Designing a nanobody against a basic, greasy patch on eukaryotic translation initiation factor 5A

The site on eukaryotic translation initiation factor 5A poses a mixed chemical problem. Its strands and loops present positively charged lysines and an arginine, and between them lie greasy side chains such as valine, isoleucine and methionine. A binder has to satisfy the charges without giving up contact with the greasy surface. The binder here is a nanobody, which meets the target mainly through its three variable loops, CDR1, CDR2 and CDR3. Every binding effect described here is a computer prediction; none has been measured in a laboratory. Residues are numbered sequentially along each chain.

Target sequence: MTDSEEHHFESKADAGASKTYPQQAGTVRKNGYIVIKGRPCKVVEVSTSKTGKHGHAKCHFVGIDIFTGKKYDDIVPSSHNCDVPHVNRTDYQLIDISEDGFVSLLTENGNTKDDLRLPTDDSLLTQIKDGFAEGKDLVVSVMSAMGEEQICALKDIGPK

Starting nanobody: QVQLVESGGGLVQAGDSLRVSCAGSGFGFKYLNMGWFRQAPGKEREFVASIDDDGRTKYADSVRGRFTISRDNAESMMYLQMNSLKPEDTAVYYCAASFDSEFFKDGGFWRVYWGQGTQVTVSS

Folding the sequences together gives this model.
């Protein structure tokens, strides 16, 4: 990865945080991740253009917020750094759903994680509730980035 | 928010053809990677076919050569043309979509949108 001409102190100071790391915009590819307007986004489109004969290349990114599904876009000179979020996915067994909509998840260490709500997406919510009521062994995926986490998928909906 | 609605299921005889459709709503249909899954009673849900946002397709071995997946981004539609149907194809067919291009593999993704399913029954 190549540093930009304008990158040195500000990028290194920010890159020390556990939430994001710097990457030259020109190296960010479709299906990668990028922070746009403070949001962790999956890149769904990248295009490059130059301004005039002597202009510098610019990258136009279209990203989808991994938590809200909203579209964002940004234009960054290809030689500049942008922030890339650390995006993690962790699978958990679903052991309980409380009356107030919180879930109890079994971690790899045998501990219980119980600080997440059921997702707000109707299709996913219904699949989780129906599968749990049927007594199925459910695995949910939890996505985390930049201090947020959310149930994003139901990995296995099989008979018990 | 992406919503998916299947249609076109029904009862047909072995050897017949049937087309099921998936209508998408919400912003960003052209960026979705999409696919069809099916589930027969007492069996696990299985992958049938996928079409990515660039139009590249993949098929399960059990349907290759008989089924064709396609999409129409202008109409926000995805289709599954099922030819030479067999009783073994009897299942509820679900459309699914994700911005994750690998959502149909080991489930390594962040969000998958699912339809409610359409029943396909193939009698002998």

In the starting model, CDR1 places the binder's Y31 against the target's V44, E45 and V62, with a hydrogen bond to E45. In CDR2, the binder's D53 and D54 both form salt bridges with the target's K30. CDR3 supplies W110, which sits against the target's I66, M143 and C152, and R111, which hydrogen-bonds to Q150 and to the backbone of F67. This is the first baseline, and each round changes the best design so far.

The first round makes the CDR2 mutation D54→F. It is strongly disfavored by the calculation, and the baseline stays. The binder's D54 pairs with the target's K30, whereas the model cannot settle on a reliable placement for F54. A likely reason is that phenylalanine has no negative charge to offer the lysine.

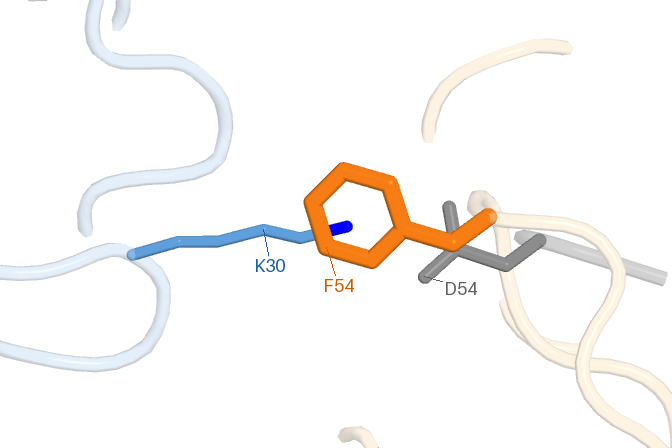
D54→F, with the old side chain in gray, the new one in orange and the target's K30 in blue. Each close-up shows one of several predicted models, with close polar atoms joined by dashes; only those that persist from model to model count as bonds in the text.

In CDR1, the next mutation is Y31→V. The mutant is far less likely to bind, by the model, so the baseline is kept. Y31 lies against the target's V44, E45 and V62 and hydrogen-bonds to E45; V31 has no dependable modelled position. Valine is greasy but small, and it has neither the ring nor the hydroxyl, which probably costs both kinds of contact.

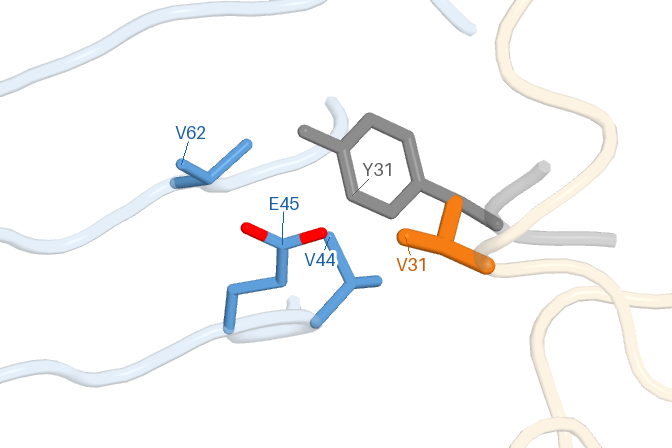
Y31→V beside the target's V44, E45 and V62.

F109→S then swaps a large aromatic residue in CDR3 for a small polar one. Predicted affinity is about level with the baseline, which does not change. F109 only grazes the target's R89, C152 and A153, and S109 does the same. With so little contact at stake, the loss of the ring presumably matters little.

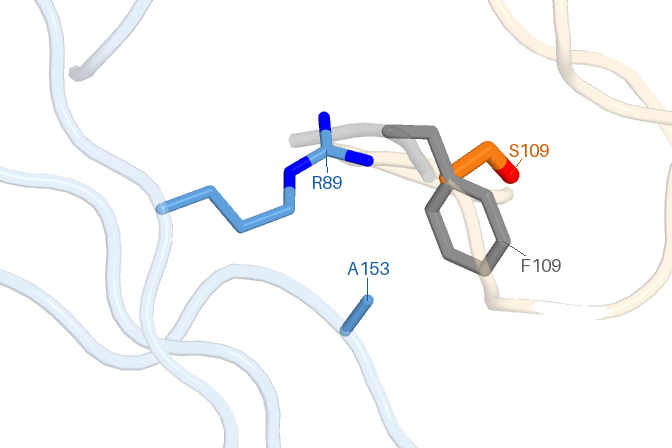
F109→S near the target's R89 and A153.

Also in CDR3, G107→Y is tried. The score hardly separates it from the baseline, and it is not carried forward. The backbone of the binder's G107 hydrogen-bonds to the target's R89. In the mutant that bond is gone, and the Y107 side chain rests against K155 instead. One contact seems to be traded for another of similar worth.

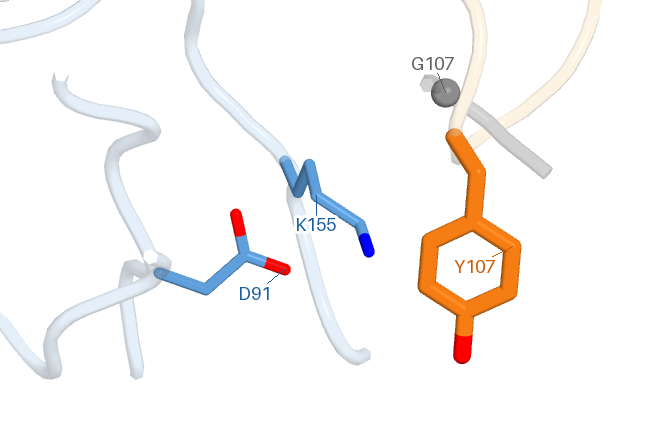
G107→Y, with the target's D91 and K155 drawn.

The following round returns to CDR1 with G28→D. The mutant is superior by the score and becomes the new baseline. Glycine 28 has no steady contact with the target, while D28 forms a salt bridge with K71. The whole pose shifts, and the binder's R111 loses its hydrogen bond to Q150. The new pairing of opposite charges plausibly outweighs that loss, though the shift makes the balance hard to assign.

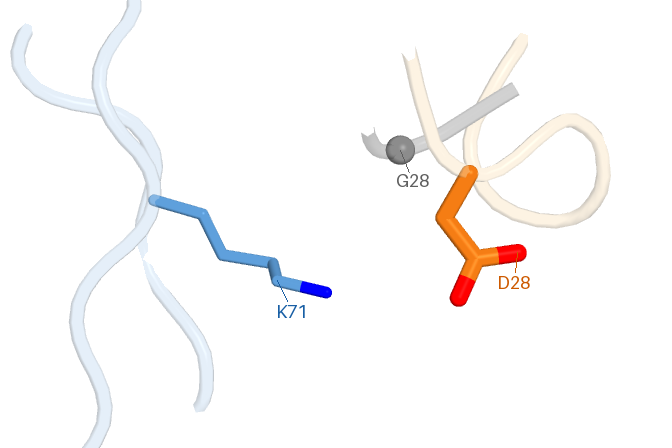
G28→D and the target's K71.

On the new baseline, D54→E lengthens the CDR2 acid by one carbon unit. The calculation neither favors nor disfavors it, and the baseline holds. D54 and E54 both form a salt bridge with the target's K30. The shared negative charge probably explains why the two are so close.

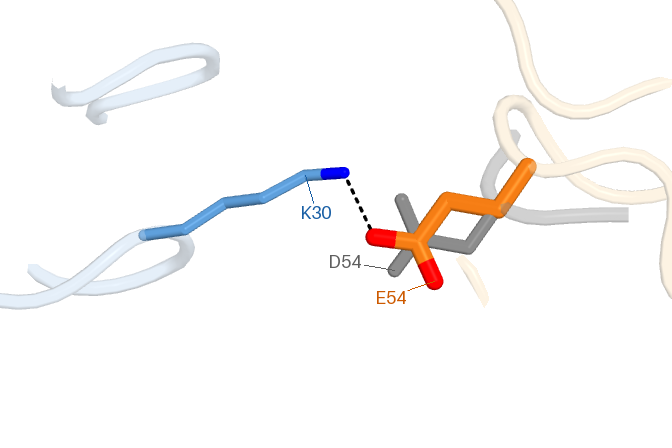
D54→E opposite the target's K30.

W110→L replaces the large CDR3 aromatic with a smaller greasy residue. By the model it is about as likely to bind as the baseline, which remains in place. In the shifted pose, W110 lies against the target's K42, I64 and I66; L110 lies against Y33, K42, I66 and M143. The pose moves again. The binder's R111 loses its hydrogen bond to the backbone of F67, while the binder's V112 gains a backbone hydrogen bond with C152 and its R45 reaches I157. The binder's E44 also comes near D156, a like charge. Leucine is still greasy enough to suit this surface, which may be why the change is tolerated.

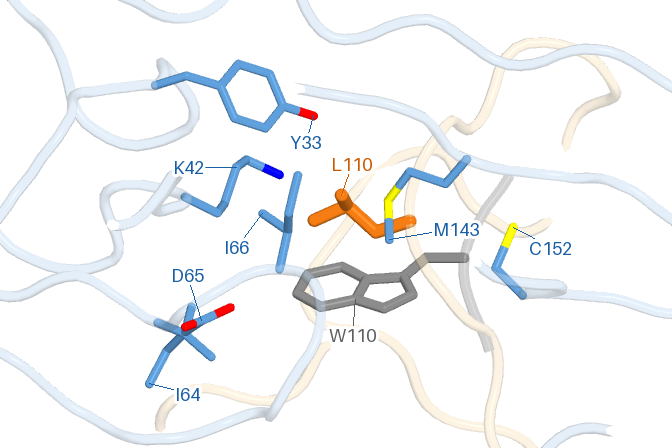
W110→L among the target's Y33, K42, I64, D65, I66, M143 and C152.

In CDR1, F27→D puts an acid next to D28. Predicted affinity is essentially unchanged, and the baseline stays. F27 rests on the target's I64 and K71, but D27 makes only slight contact with K71. Elsewhere, the binder's D28 now lies against K71 and its D100 forms a salt bridge with K42. These gains may offset the lost greasy contact.

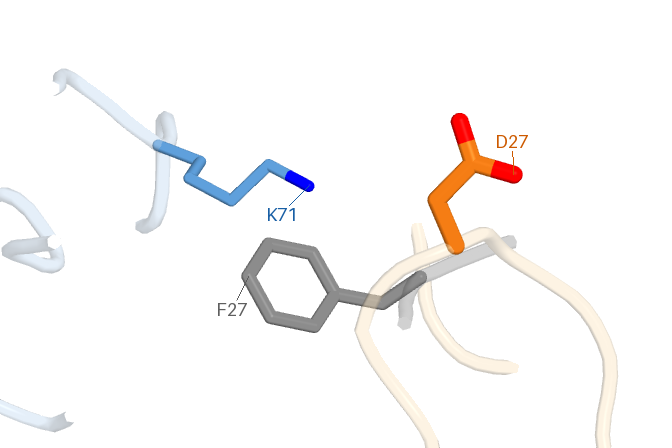
F27→D near the target's K71, with the old binder laid onto the new pose.

Y31→E tests a charged side chain at the CDR1 tyrosine. It is inferior by the score and is set aside. Y31 touches the target's V44, E45, V62 and K71 and hydrogen-bonds to E45, whereas E31 keeps only a salt bridge with K71. The pose shifts, and the binder's D28 and D54 lose their salt bridges with K71 and K30, while F27 leaves I64. New contacts appear from the binder's D100 to K42, S101 to N31, and W110 to the backbone of I66, but they do not make up the difference. Glutamate lacks the aromatic ring, and its charge is the same as that of the target's E45, so it is probably a poor fit here.

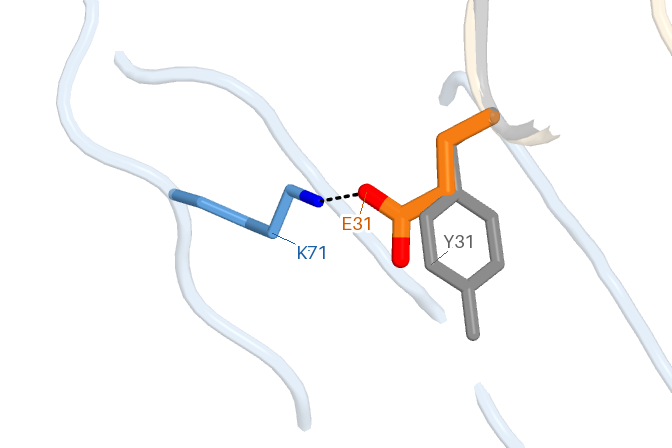
Y31→E and the target's K71, with the old binder laid onto the new pose.

Another CDR1 mutation, L32→Y, follows. The calculation favors it, and it is adopted as the baseline. Leucine 32 has no steady contact with the target; Y32 lies against I64. The binder's F27 gives up its own contact with I64, while F99 now meets K42 and D100 forms salt bridges with both K42 and R89. The larger aromatic side chain probably helps by covering greasy surface, although the changes in CDR3 may contribute as much.

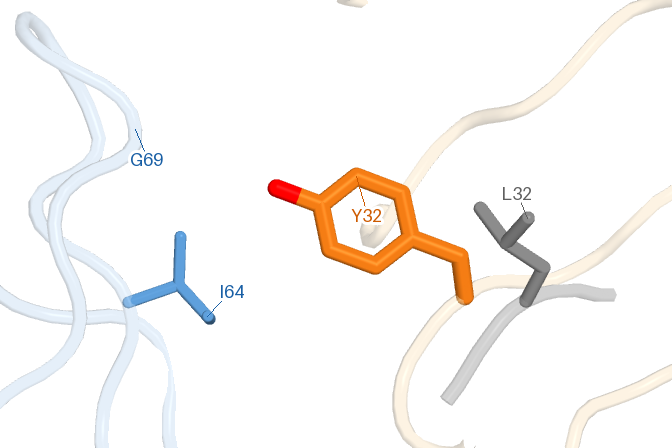
L32→Y beside the target's I64 and G69.

W110→E now places an acid at the CDR3 tryptophan. The outcome is close to even, so the baseline is retained. W110 currently sits against the target's R89, S141, M143, C152 and A153. E110 gives up that broad contact for a salt bridge with R89. The binder's E102 loses its salt bridge with R89, S101 its hydrogen bond to K42, and R111 its backbone hydrogen bond with C152. The new charge pairing may compensate for these losses, but the contacts alone do not show why the result is so nearly level.

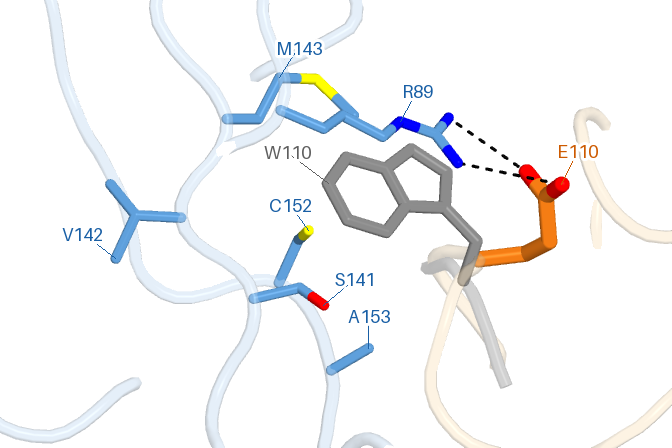
W110→E with the target's R89, S141, V142, M143, C152 and A153.

D54→W brings a second aromatic residue to this CDR2 position. The mutant is far inferior by the score, and the baseline is unchanged. The salt bridge between the binder's D54 and the target's K30 disappears, and W54 has only slight contact with that lysine. As with phenylalanine, the missing negative charge is the likely problem.

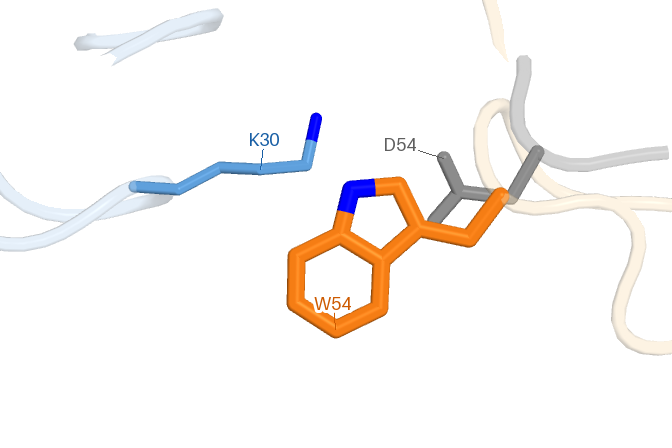
D54→W and the target's K30.

W110→Y keeps an aromatic ring in CDR3 but makes it smaller and more polar. Its predicted affinity is neither clearly higher nor clearly lower, and the baseline stays. Y110 still lies against the target's R89, S141, C152 and A153, loses M143, and gains a hydrogen bond to K155. Most of the contact survives, which fits the small effect.

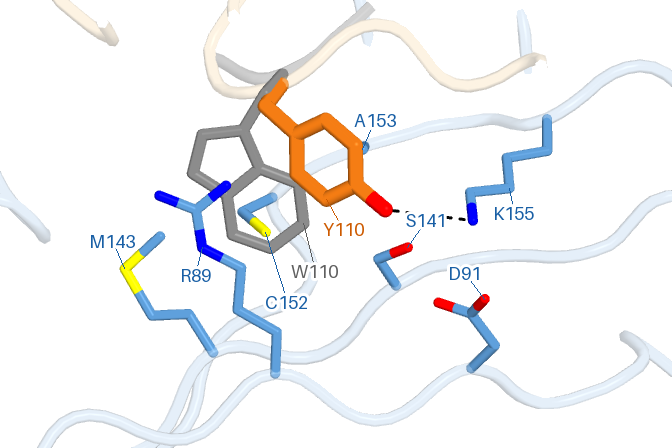
W110→Y with the target's R89, D91, S141, M143, C152, A153 and K155.

R111→D reverses the charge of a CDR3 side chain. It is heavily disfavored by the calculation and is not kept. The binder's R111 hydrogen-bonds to Q150 and to the backbone of I66 and F67, and it also contacts C152, with a backbone hydrogen bond there. D111 only skims R89, M143 and C152, and the binder's S101 leaves N31. Aspartate is much shorter than arginine, so it probably cannot replace these contacts.

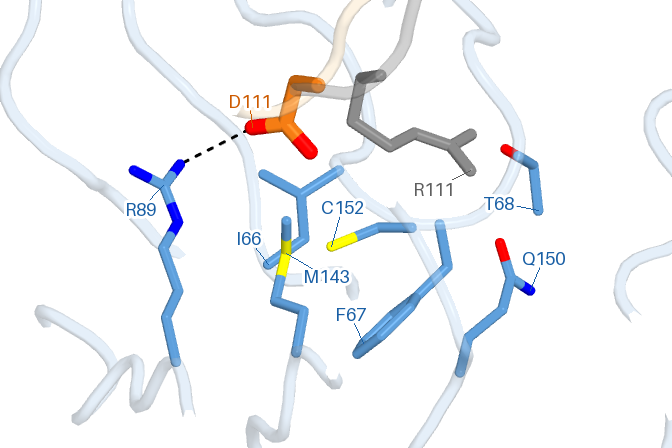
R111→D among the target's I66, F67, T68, R89, M143, Q150 and C152.

Two mutations are then made together, D28→Q in CDR1 and D53→W in CDR2. The pair is much less likely to bind, by the model, and the baseline stands. The binder's D28 pairs with the target's K71, and D53 pairs with K30; neither Q28 nor W53 has a trustworthy modelled position. Two negative charges facing lysines are removed at once, a plausible cause, but the round cannot say how much each one matters.

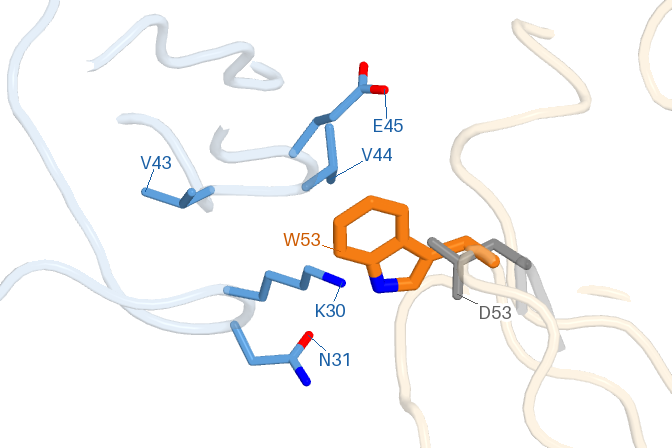
D53→W with the target's K30, N31, V43, V44 and E45.

Another pair, F99→Y/S101→D, changes two CDR3 residues. The double mutant is more likely to bind, by the model, and replaces the baseline. Y99 keeps F99's contacts with the target's K42, I64 and I66 and adds a hydrogen bond to the backbone of I66. D101 still touches N31, and it exchanges S101's hydrogen bond to K42 for a salt bridge. The added polar group and the added charge both suit their surroundings, but their separate contributions are unknown.

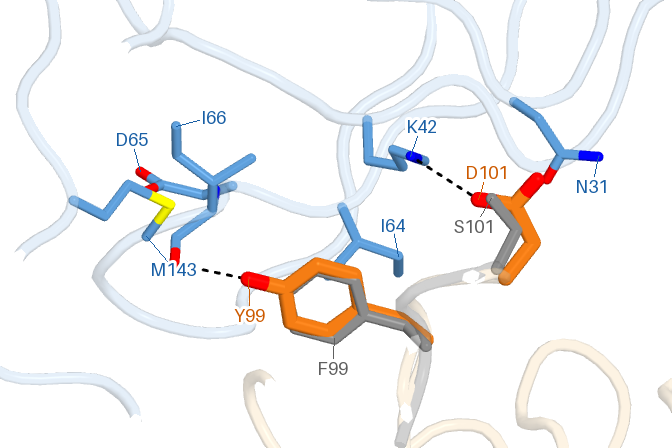
F99→Y/S101→D with the target's N31, K42, I64, D65, I66 and M143.

This double mutant is the best design of the run. It carries G28→D, L32→Y, F99→Y and S101→D, and its predicted affinity is much higher than that of the starting nanobody.

Final nanobody: QVQLVESGGGLVQAGDSLRVSCAGSGFDFKYYNMGWFRQAPGKEREFVASIDDDGRTKYADSVRGRFTISRDNAESMMYLQMNSLKPEDTAVYYCAASYDDEFFKDGGFWRVYWGQGTQVTVSS

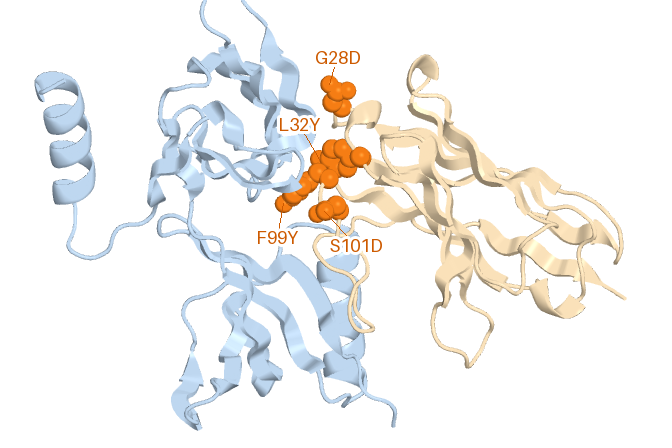
The whole final complex, with the target in pale blue, the binder in pale orange and the side chains that differ from the start as orange spheres.

Taken together, the predictions favor a binder that sets acids against the target's lysines and keeps aromatic residues over its greasy patches. Position 54 needs a negative charge facing K30: aspartate and glutamate score alike, while phenylalanine and tryptophan fare far worse. Aspartate at 28, facing K71, is favored over glycine. D53 also pairs with K30, but its importance is less certain, because it was changed only together with D28. Position 31 calls for tyrosine, since both valine and glutamate are disfavored. Tyrosine at 32 is favored over leucine. Tyrosine at 99 and aspartate at 101 are favored as a pair, facing I66 and K42. R111 appears to need its long, positively charged side chain, at least when the alternative is aspartate.

Other positions are more forgiving. W110 makes many contacts, yet leucine, glutamate and tyrosine all score about the same there, so a crowded contact list does not prove that a residue is essential. F27, G107 and F109 each tolerate the one replacement tried. The changes to avoid are those that take the acid away from K30, replace Y31 with a small greasy or acidic residue, or put a short acid in place of R111.